The binder covered a stretch of helical surface and an adjoining acidic loop on a phage tail assembly protein from Pectobacterium. The helices presented a hydrophobic patch bordered by lysines and other polar residues.

Target sequence: MNTDVQTEIIVLSSKITDDKTKMSYEQVELREPLLVQVEQFYAVSKKDGGLAGMRTLVALVGNISEQVVKNMAYSDFKKCQGYLIAFLDDTPSTNGGS

Starting design, an 86-residue minibinder: SGEKERERIRNIKFLKRLIKTLRAQKKELPKLNKKEKAAMLSEVRDTTLGVIIMKGQTDSPEVLSLIYEVQKVMFAMIDWLKANPN

Structure prediction before any mutation:
Amino acid sequence: MNTDVQTEIIVLSSKITDDKTKMSYEQVELREPLLVQVEQFYAVSKKDGGLAGMRTLVALVGNISEQVVKNMAYSDFKKCQGYLIAFLDDTPSTNGGS
Amino acid sequence: SGEKERERIRNIKFLKRLIKTLRAQKKELPKLNKKEKAAMLSEVRDTTLGVIIMKGQTDSPEVLSLIYEVQKVMFAMIDWLKANPN
């Protein structure tokens, strides 16, 4: 049992089929992004706006195509966003403060 | 460039206004009902994404400093709302 990686399962409102692979998804598993994935998020965000950047990040972290992410119910996409933005918090904190 | 400087000034003004708004909203969080808390969480998460994008697009120390101050408030609000959903 792998216990060294924190993940989050987002159950989708509807089944989504990847047009290329014909794989169907009823859920997306997300985890802490790799540095290169965060770099892609910022690059796409700068070029195409924040929704496009987050769409790319969900796709990269979830190991699913952009087409699958685009077909998510917006509320499901927002759950993915809510989970992932926590990892982008590099705000300095009061160390050991609680 | 002059456009870059005007954007920096707009960002500083926006962030200072946002900090004031968020601090006021944070004080009122305990008064919200369940539906209002859910709406606030969604709204703060959307705002957080926008501020994170701005963070990746600026090299201004002043803008970055304000972004971190805003982020501190927003993530504190998110944490509280997740812990107190009812």
């Amino acid at each position: 049992m792998n216990t060294d990686v924190q993940t989050e399962i987002i159950v989708l409102s509807s089944k989504i089929t990847d047009d290329k692979t014909k794989m169907s998804y009823e859920q997306v598993e997300l985890r802490e992004p790799l540095l290169v994935q965060v770099e892609q998020f910022y690059a796409v965000s700068k070029k195409d706006g924040g929704l496009a950047g987050m769409r790319t990040l969900v796709a990269l972290v979830g190991n699913i195509s952009e087409q699958v992410v685009k077909n998510m119910a917006y509320s499901d996409f927002k759950k993915c966003q809510g989970y992932l933005i926590a990892f982008l918090d590099d705000t300095p904190s009061t160390n050991g403060g609680s | 460039s002059g456009e870059k400087e005007r954007e920096r000034i707009r960002n500083i003004k926006f962030l200072k206004r946002l900090i004031k708004t968020l601090r006021a909203q944070k004080k009122e969080l305990p008064k919200l009902n369940k539906k209002e808390k859910a709406a606030m969480l969604s709204e703060v998460r959307d705002t957080t994404l926008g501020v994170i994008i701005m963070k990746g697009q600026t090299d201004s120390p002043e803008v970055l400093s304000l972004i971190y101050e805003v982020q501190k408030v927003m993530f504190a609000m998110i944490d509280w709302l997740k812990a107190n959903p009812n």

Binder helix 2 lay across target Phe41, Tyr42, Met54, Ile85 and Leu88 and reached target Lys78, while helix 3 followed the target loop from Asp89 to Pro92. Nothing was measured in the laboratory; both the structures and the effect of each swap were computed. Each round made one swap in the working design, the best variant so far, and was judged against it.

In round 1, binder Phe75, which rested on target Ile85, Ala86 and Asp89, was changed to Arg. Predicted binding was reduced, and the starting design was kept. The complex could not be modelled reliably, so the cost of putting a charge beside nonpolar side chains was only a possible explanation.

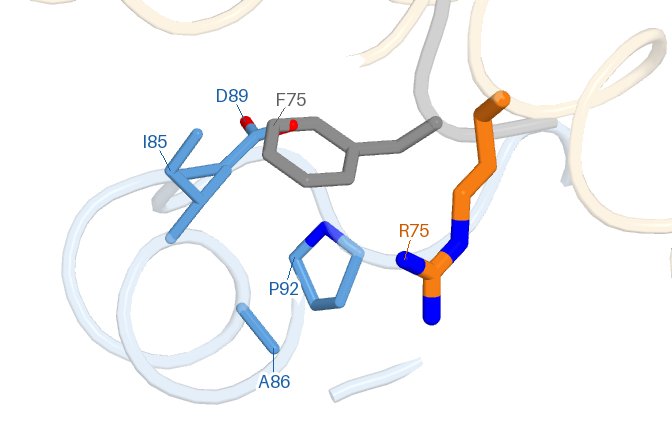
Binder Phe75 to Arg, with the old side chain in gray, the new one in orange and target Ile85, Ala86, Asp89 and Pro92 in blue. Each close-up shows one of several predicted models, with close polar atoms joined by dashes; some don't hold up in repeat predictions, and the text doesn't count them.

Round 2 swapped binder Asp46 to Tyr. The aspartate had formed a salt bridge with target Lys78 and a hydrogen bond with Gln81. The variant was a poorer predicted binder and was set aside. Its placement was uncertain, but a bulky, neutral ring presumably could not replace the charge pair.

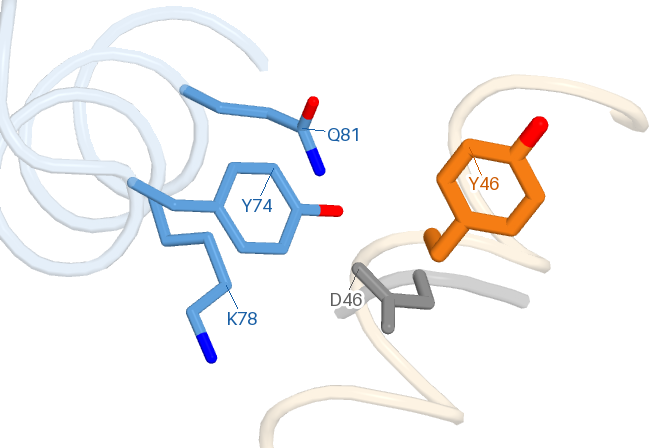
Binder Asp46 to Tyr, with target Tyr74, Lys78 and Gln81.

Binder Ile53, in contact with target Phe41, Ser45 and Gly50, was changed to Val in round 3. Predicted affinity was much higher, and this became the working design. Valine, one carbon smaller, touched only target Ser45. Fewer contacts did not explain the gain, although the shorter side chain may have relieved crowding against the target helix.

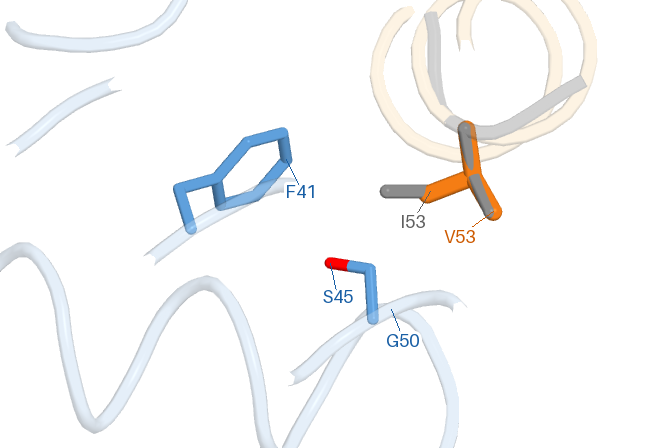
Binder Ile53 to Val, beside target Phe41, Ser45 and Gly50.

Round 4 changed binder Lys72, which lay against target Thr91, to Pro. Predicted binding was improved, and the swap was carried forward. Proline kept that contact, and binder Tyr68 gained a hydrogen bond to target Asp90. Proline usually disturbs a helix, but here it may have adjusted helix 3 to suit the target loop.

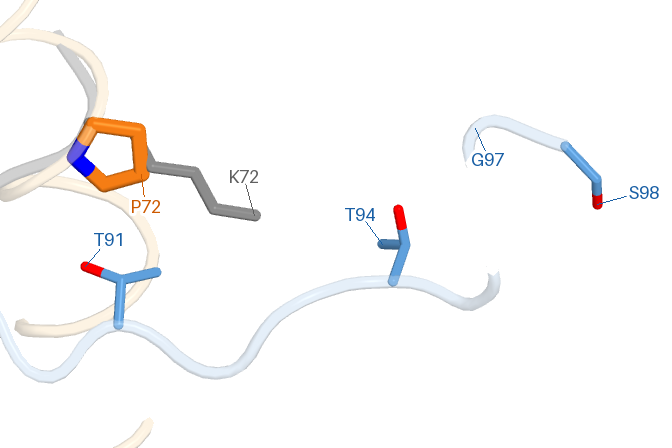
Binder Lys72 to Pro, with target Thr91, Thr94, Gly97 and Ser98.

In round 5, binder Gln57, which only grazed target Ser45 and Lys46, was swapped to Tyr. The result was a predicted loss, so glutamine stayed. The tyrosine lay against target Lys46 and hydrogen-bonded to its backbone, added contacts that left the decline unexplained.

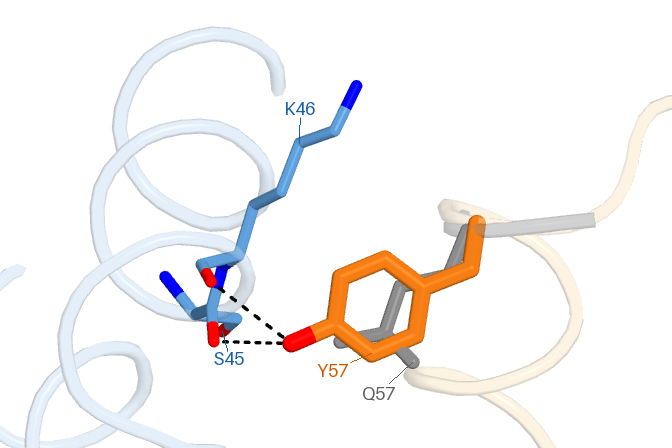
Binder Gln57 to Tyr, near target Ser45 and Lys46.

Round 6 swapped binder Tyr68 to His. The tyrosine had covered target Asp90, Thr91 and Pro92 and hydrogen-bonded to Asp90. Predicted affinity was far lower, and the swap was dropped. Histidine scarcely reached target Asp90, binder Lys55 no longer packed against that residue, and binder Gln71 lost its hydrogen bond to target Thr91. The smaller ring was probably too short to span the loop.

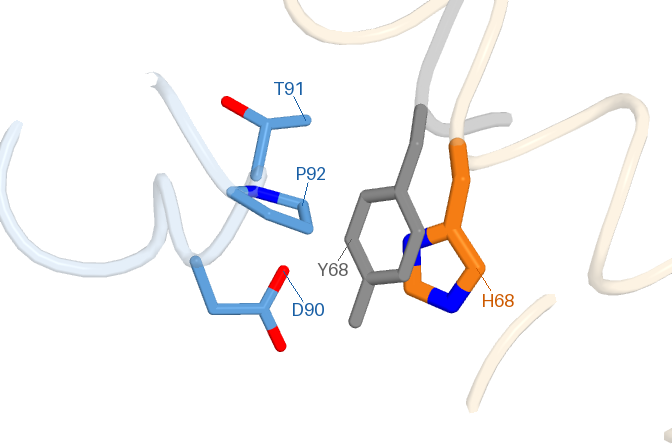
Binder Tyr68 to His, with target Asp90, Thr91 and Pro92.

Binder Phe75, seated on target Ile85, Ala86 and Asp89, was changed to Leu in round 7. This was expected to reduce affinity sharply and was not kept. No dependable arrangement of the chains emerged, but the result suggested that hydrophobicity alone could not stand in for the broad, flat ring.

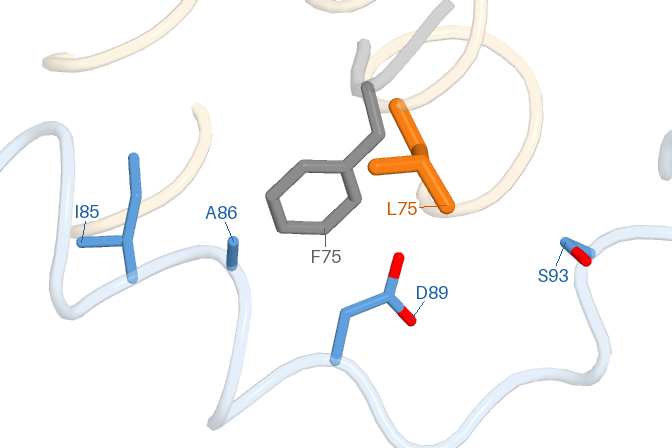
Binder Phe75 to Leu, with target Ile85, Ala86, Asp89 and Ser93.

Round 8 changed binder Phe75 to His, replacing the same ring over target Ile85, Ala86 and Asp89. A large predicted loss followed, and phenylalanine remained. The binding geometry was again unresolved; histidine, although aromatic, was probably too small and polar for this patch.

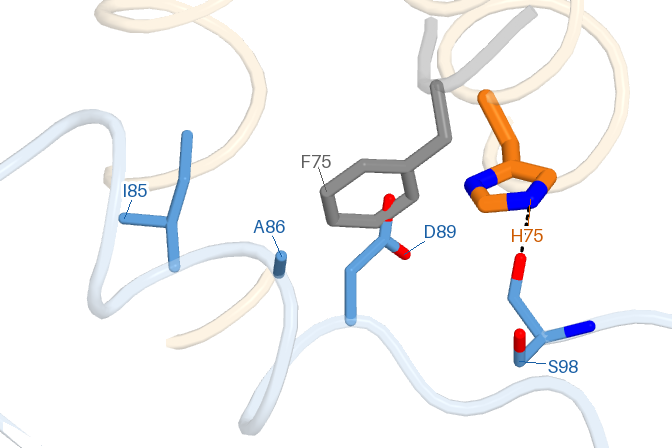
Binder Phe75 to His, with target Ile85, Ala86, Asp89 and Ser98.

In round 9, binder Ser42, a hydrogen-bond partner of target Lys78, was swapped to Phe. The variant was a much poorer predicted binder and was discarded. The ring leaned on target Tyr74 and Lys78, but the serine's hydrogen bond disappeared, as did that between binder Asp46 and target Gln81. Bulk seemed to disrupt this polar edge.

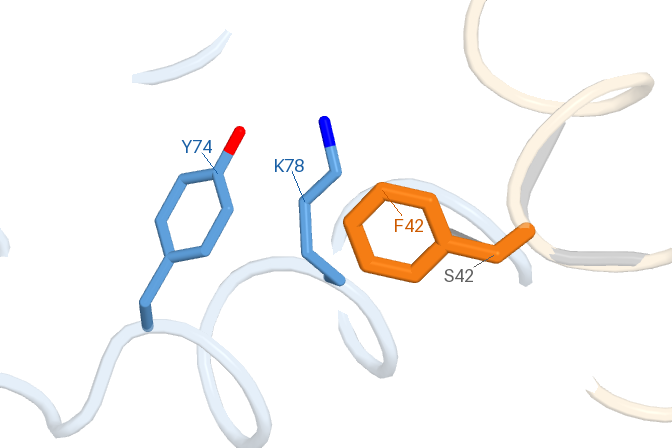
Binder Ser42 to Phe, beside target Tyr74 and Lys78.

Round 10 repeated binder Phe75 to Arg, now alongside Val53 and Pro72, where the ring still covered target Ile85, Ala86 and Asp89. Predicted binding was greatly reduced, and the working design stood. Arginine formed a salt bridge with target Asp89 and a hydrogen bond with Thr91 but left Ile85 and Ala86, while binder Tyr68 lost its hold on target Asp90 and Pro92. The new polar bonds apparently could not repay the lost packing.

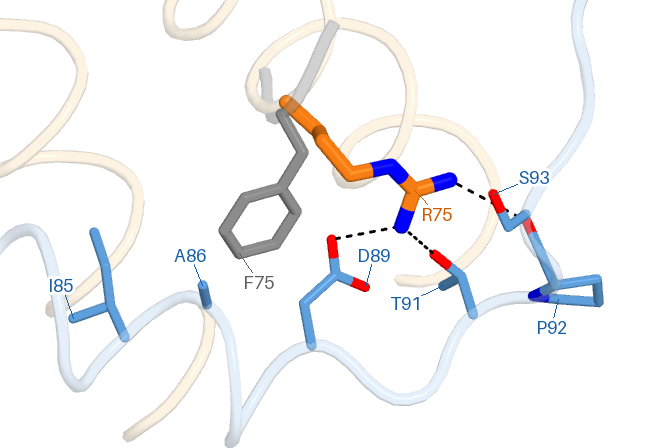
Binder Phe75 to Arg, with target Ile85, Ala86, Asp89, Thr91 and Pro92.

Binder Pro72, which touched target Thr91, was changed to Arg in round 11. Predicted affinity was lower, so proline was retained. Arginine reached both target Thr91 and Thr94, but the hydrogen bond from binder Tyr68 to target Asp90 was lost and may have mattered more than the extra reach.

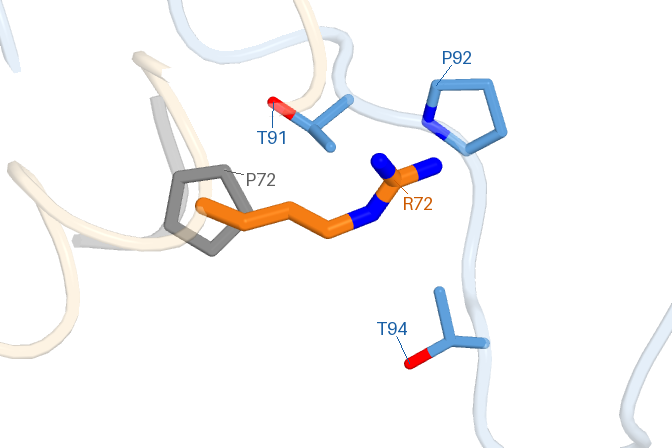
Binder Pro72 to Arg, near target Thr91, Pro92 and Thr94.

Round 12 swapped binder Arg45, which lay over target Gly82 and Ile85, to Leu. This gave a predicted gain and entered the working design. Leucine sat against target Lys78 and Gly82, and its backbone hydrogen-bonded to target Gln81, which lost its bond to binder Asp46. Binder Leu49 and Ile52 gained packing against target Ile85, and Leu49 also reached target Gly50. A compact, uncharged side chain may have let helix 2 settle into the hydrophobic patch.

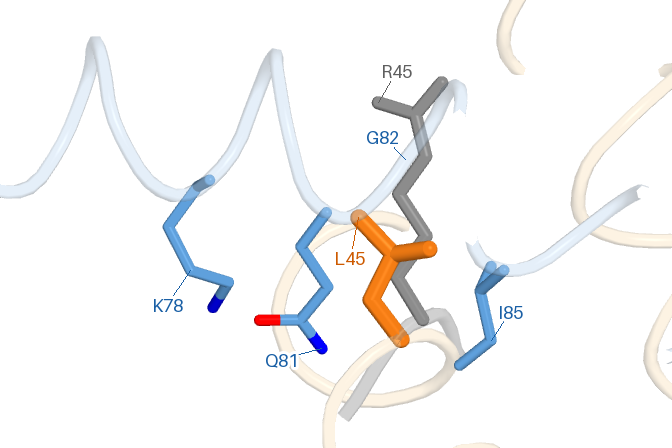
Binder Arg45 to Leu, with target Lys78, Gln81, Gly82 and Ile85.

In round 13, binder Ile52, nestled among target Phe41, Tyr42, Ile85 and Leu88, was changed to Trp. Predicted affinity fell steeply, and isoleucine stayed. The binder could not be placed with confidence, plausibly because the indole was too large for this hydrophobic hollow.

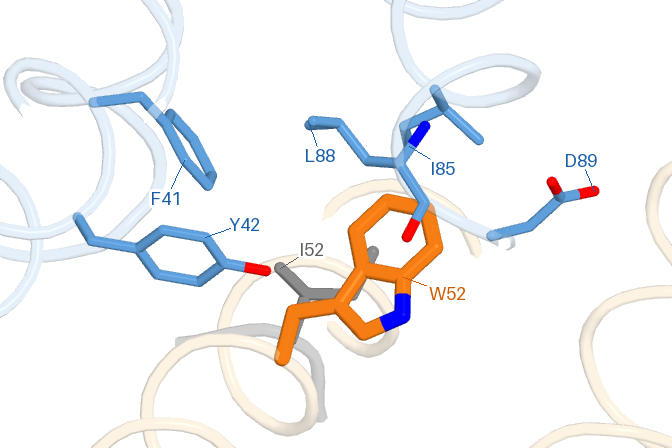
Binder Ile52 to Trp, with target Phe41, Tyr42, Ile85, Leu88 and Asp89.

Round 14 returned binder Pro72, still against target Thr91, to Lys. The reversal was expected to reduce affinity and was not adopted. Lysine kept the contact, but binder Tyr68 and Gln71 both lost hydrogen bonds to target Asp90, suggesting that proline acted by positioning its neighbors.

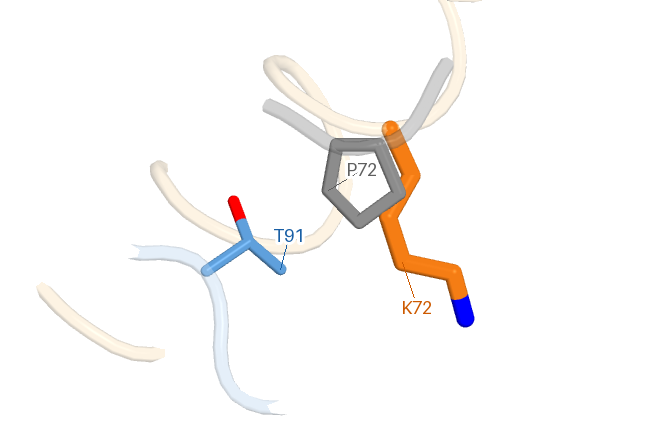
Binder Pro72 to Lys, beside target Thr91.

Round 15 changed binder Pro72 to Gln at the same contact with target Thr91. The predicted loss was large, and proline was again kept. Glutamine only brushed that threonine, the same hydrogen bonds to target Asp90 vanished, and binder Lys82 lost packing against target Gly82. Like lysine and arginine, it probably failed to hold helix 3 as proline did.

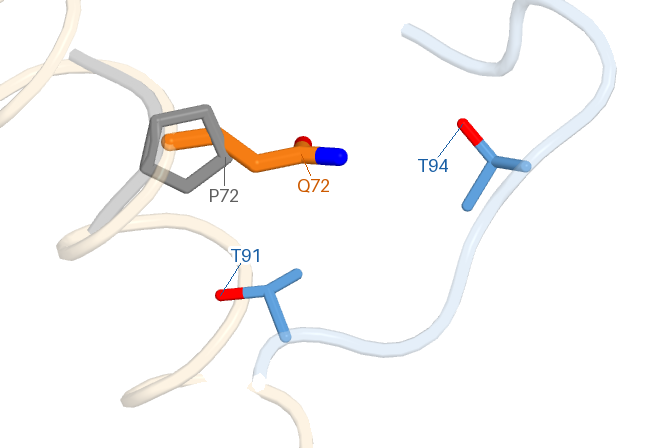
Binder Pro72 to Gln, with target Thr91 and Thr94.

Binder Gln57, at the fringe of target Ser45 and Lys46, was swapped to Trp in round 16. Predicted binding was strongly reduced, and the swap was rejected. The indole rested on target Lys46, while binder Gln71 lost hydrogen bonds to target Asp89 and Asp90. Taken with the tyrosine result, this hinted that a large ring here unsettled the overall fit.

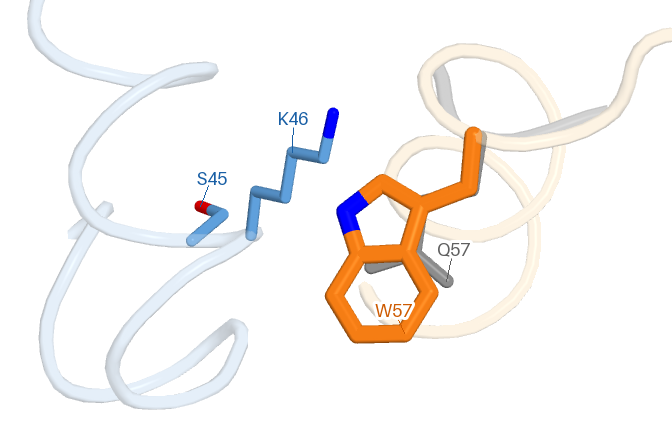
Binder Gln57 to Trp, near target Ser45 and Lys46.

Round 17 changed binder Ile52, which contacted target Phe41, Tyr42, Ile85 and Leu88, to Leu. The variant was a poorer predicted binder and was not retained. Leucine kept only target Ile85 and Leu88. Binder Leu45 and Val53 also drew away from target Lys78 and Ser45, respectively, and binder Lys55 lost its hydrogen bond to the backbone of target Leu88. Because the two side chains are isomers, branching likely made the difference.

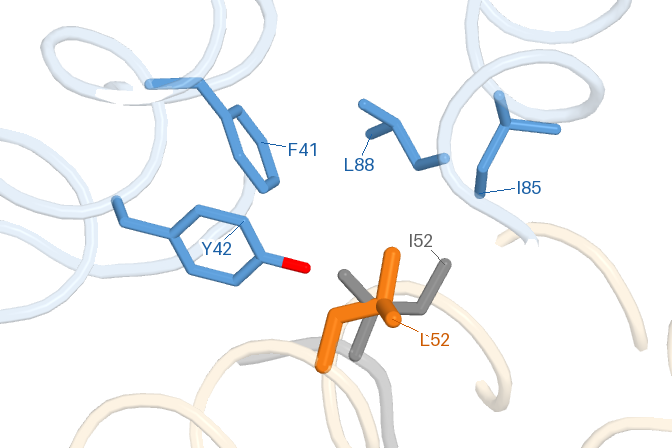
Binder Ile52 to Leu, with target Phe41, Tyr42, Ile85 and Leu88.

The best variant overall was the working design from round 12, which combined Ile53 to Val, Lys72 to Pro and Arg45 to Leu. It was a far better predicted binder than the start, and its interface was modelled with confidence.

Final sequence: SGEKERERIRNIKFLKRLIKTLRAQKKELPKLNKKEKAAMLSEVLDTTLGVIVMKGQTDSPEVLSLIYEVQPVMFAMIDWLKANPN

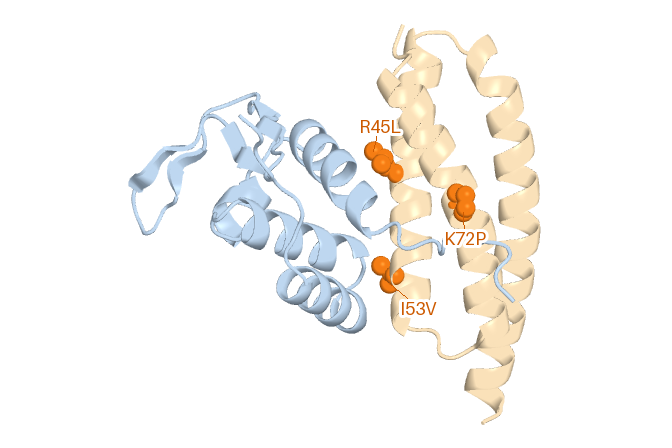
The final complex, with the target in pale blue, the binder in pale orange and the side chains that differ from the start as orange spheres.

On binder helix 2, the predictions favored aliphatic side chains of modest size: Leu45, Val53 and a β-branched Ile52, which joined the unvaried Thr48 and Leu49 over the target's helical patch. At the polar edge they favored a small hydrogen-bonding Ser42 and an acidic Asp46 facing target Lys78, while the unvaried binder Lys55 paired with target Asp90. On binder helix 3, they favored Phe75 over target Ile85 and Ala86, Tyr68 across the loop, and Pro72, which appeared to support the hydrogen bonds from binder Tyr68 and Gln71 to target Asp90. They disfavored large aromatic rings at binder positions 42, 46, 52 and 57, leucine at 52, a shorter ring at 68, flexible polar side chains at 72, and smaller or charged residues at 75, even where the replacement made new contacts of its own.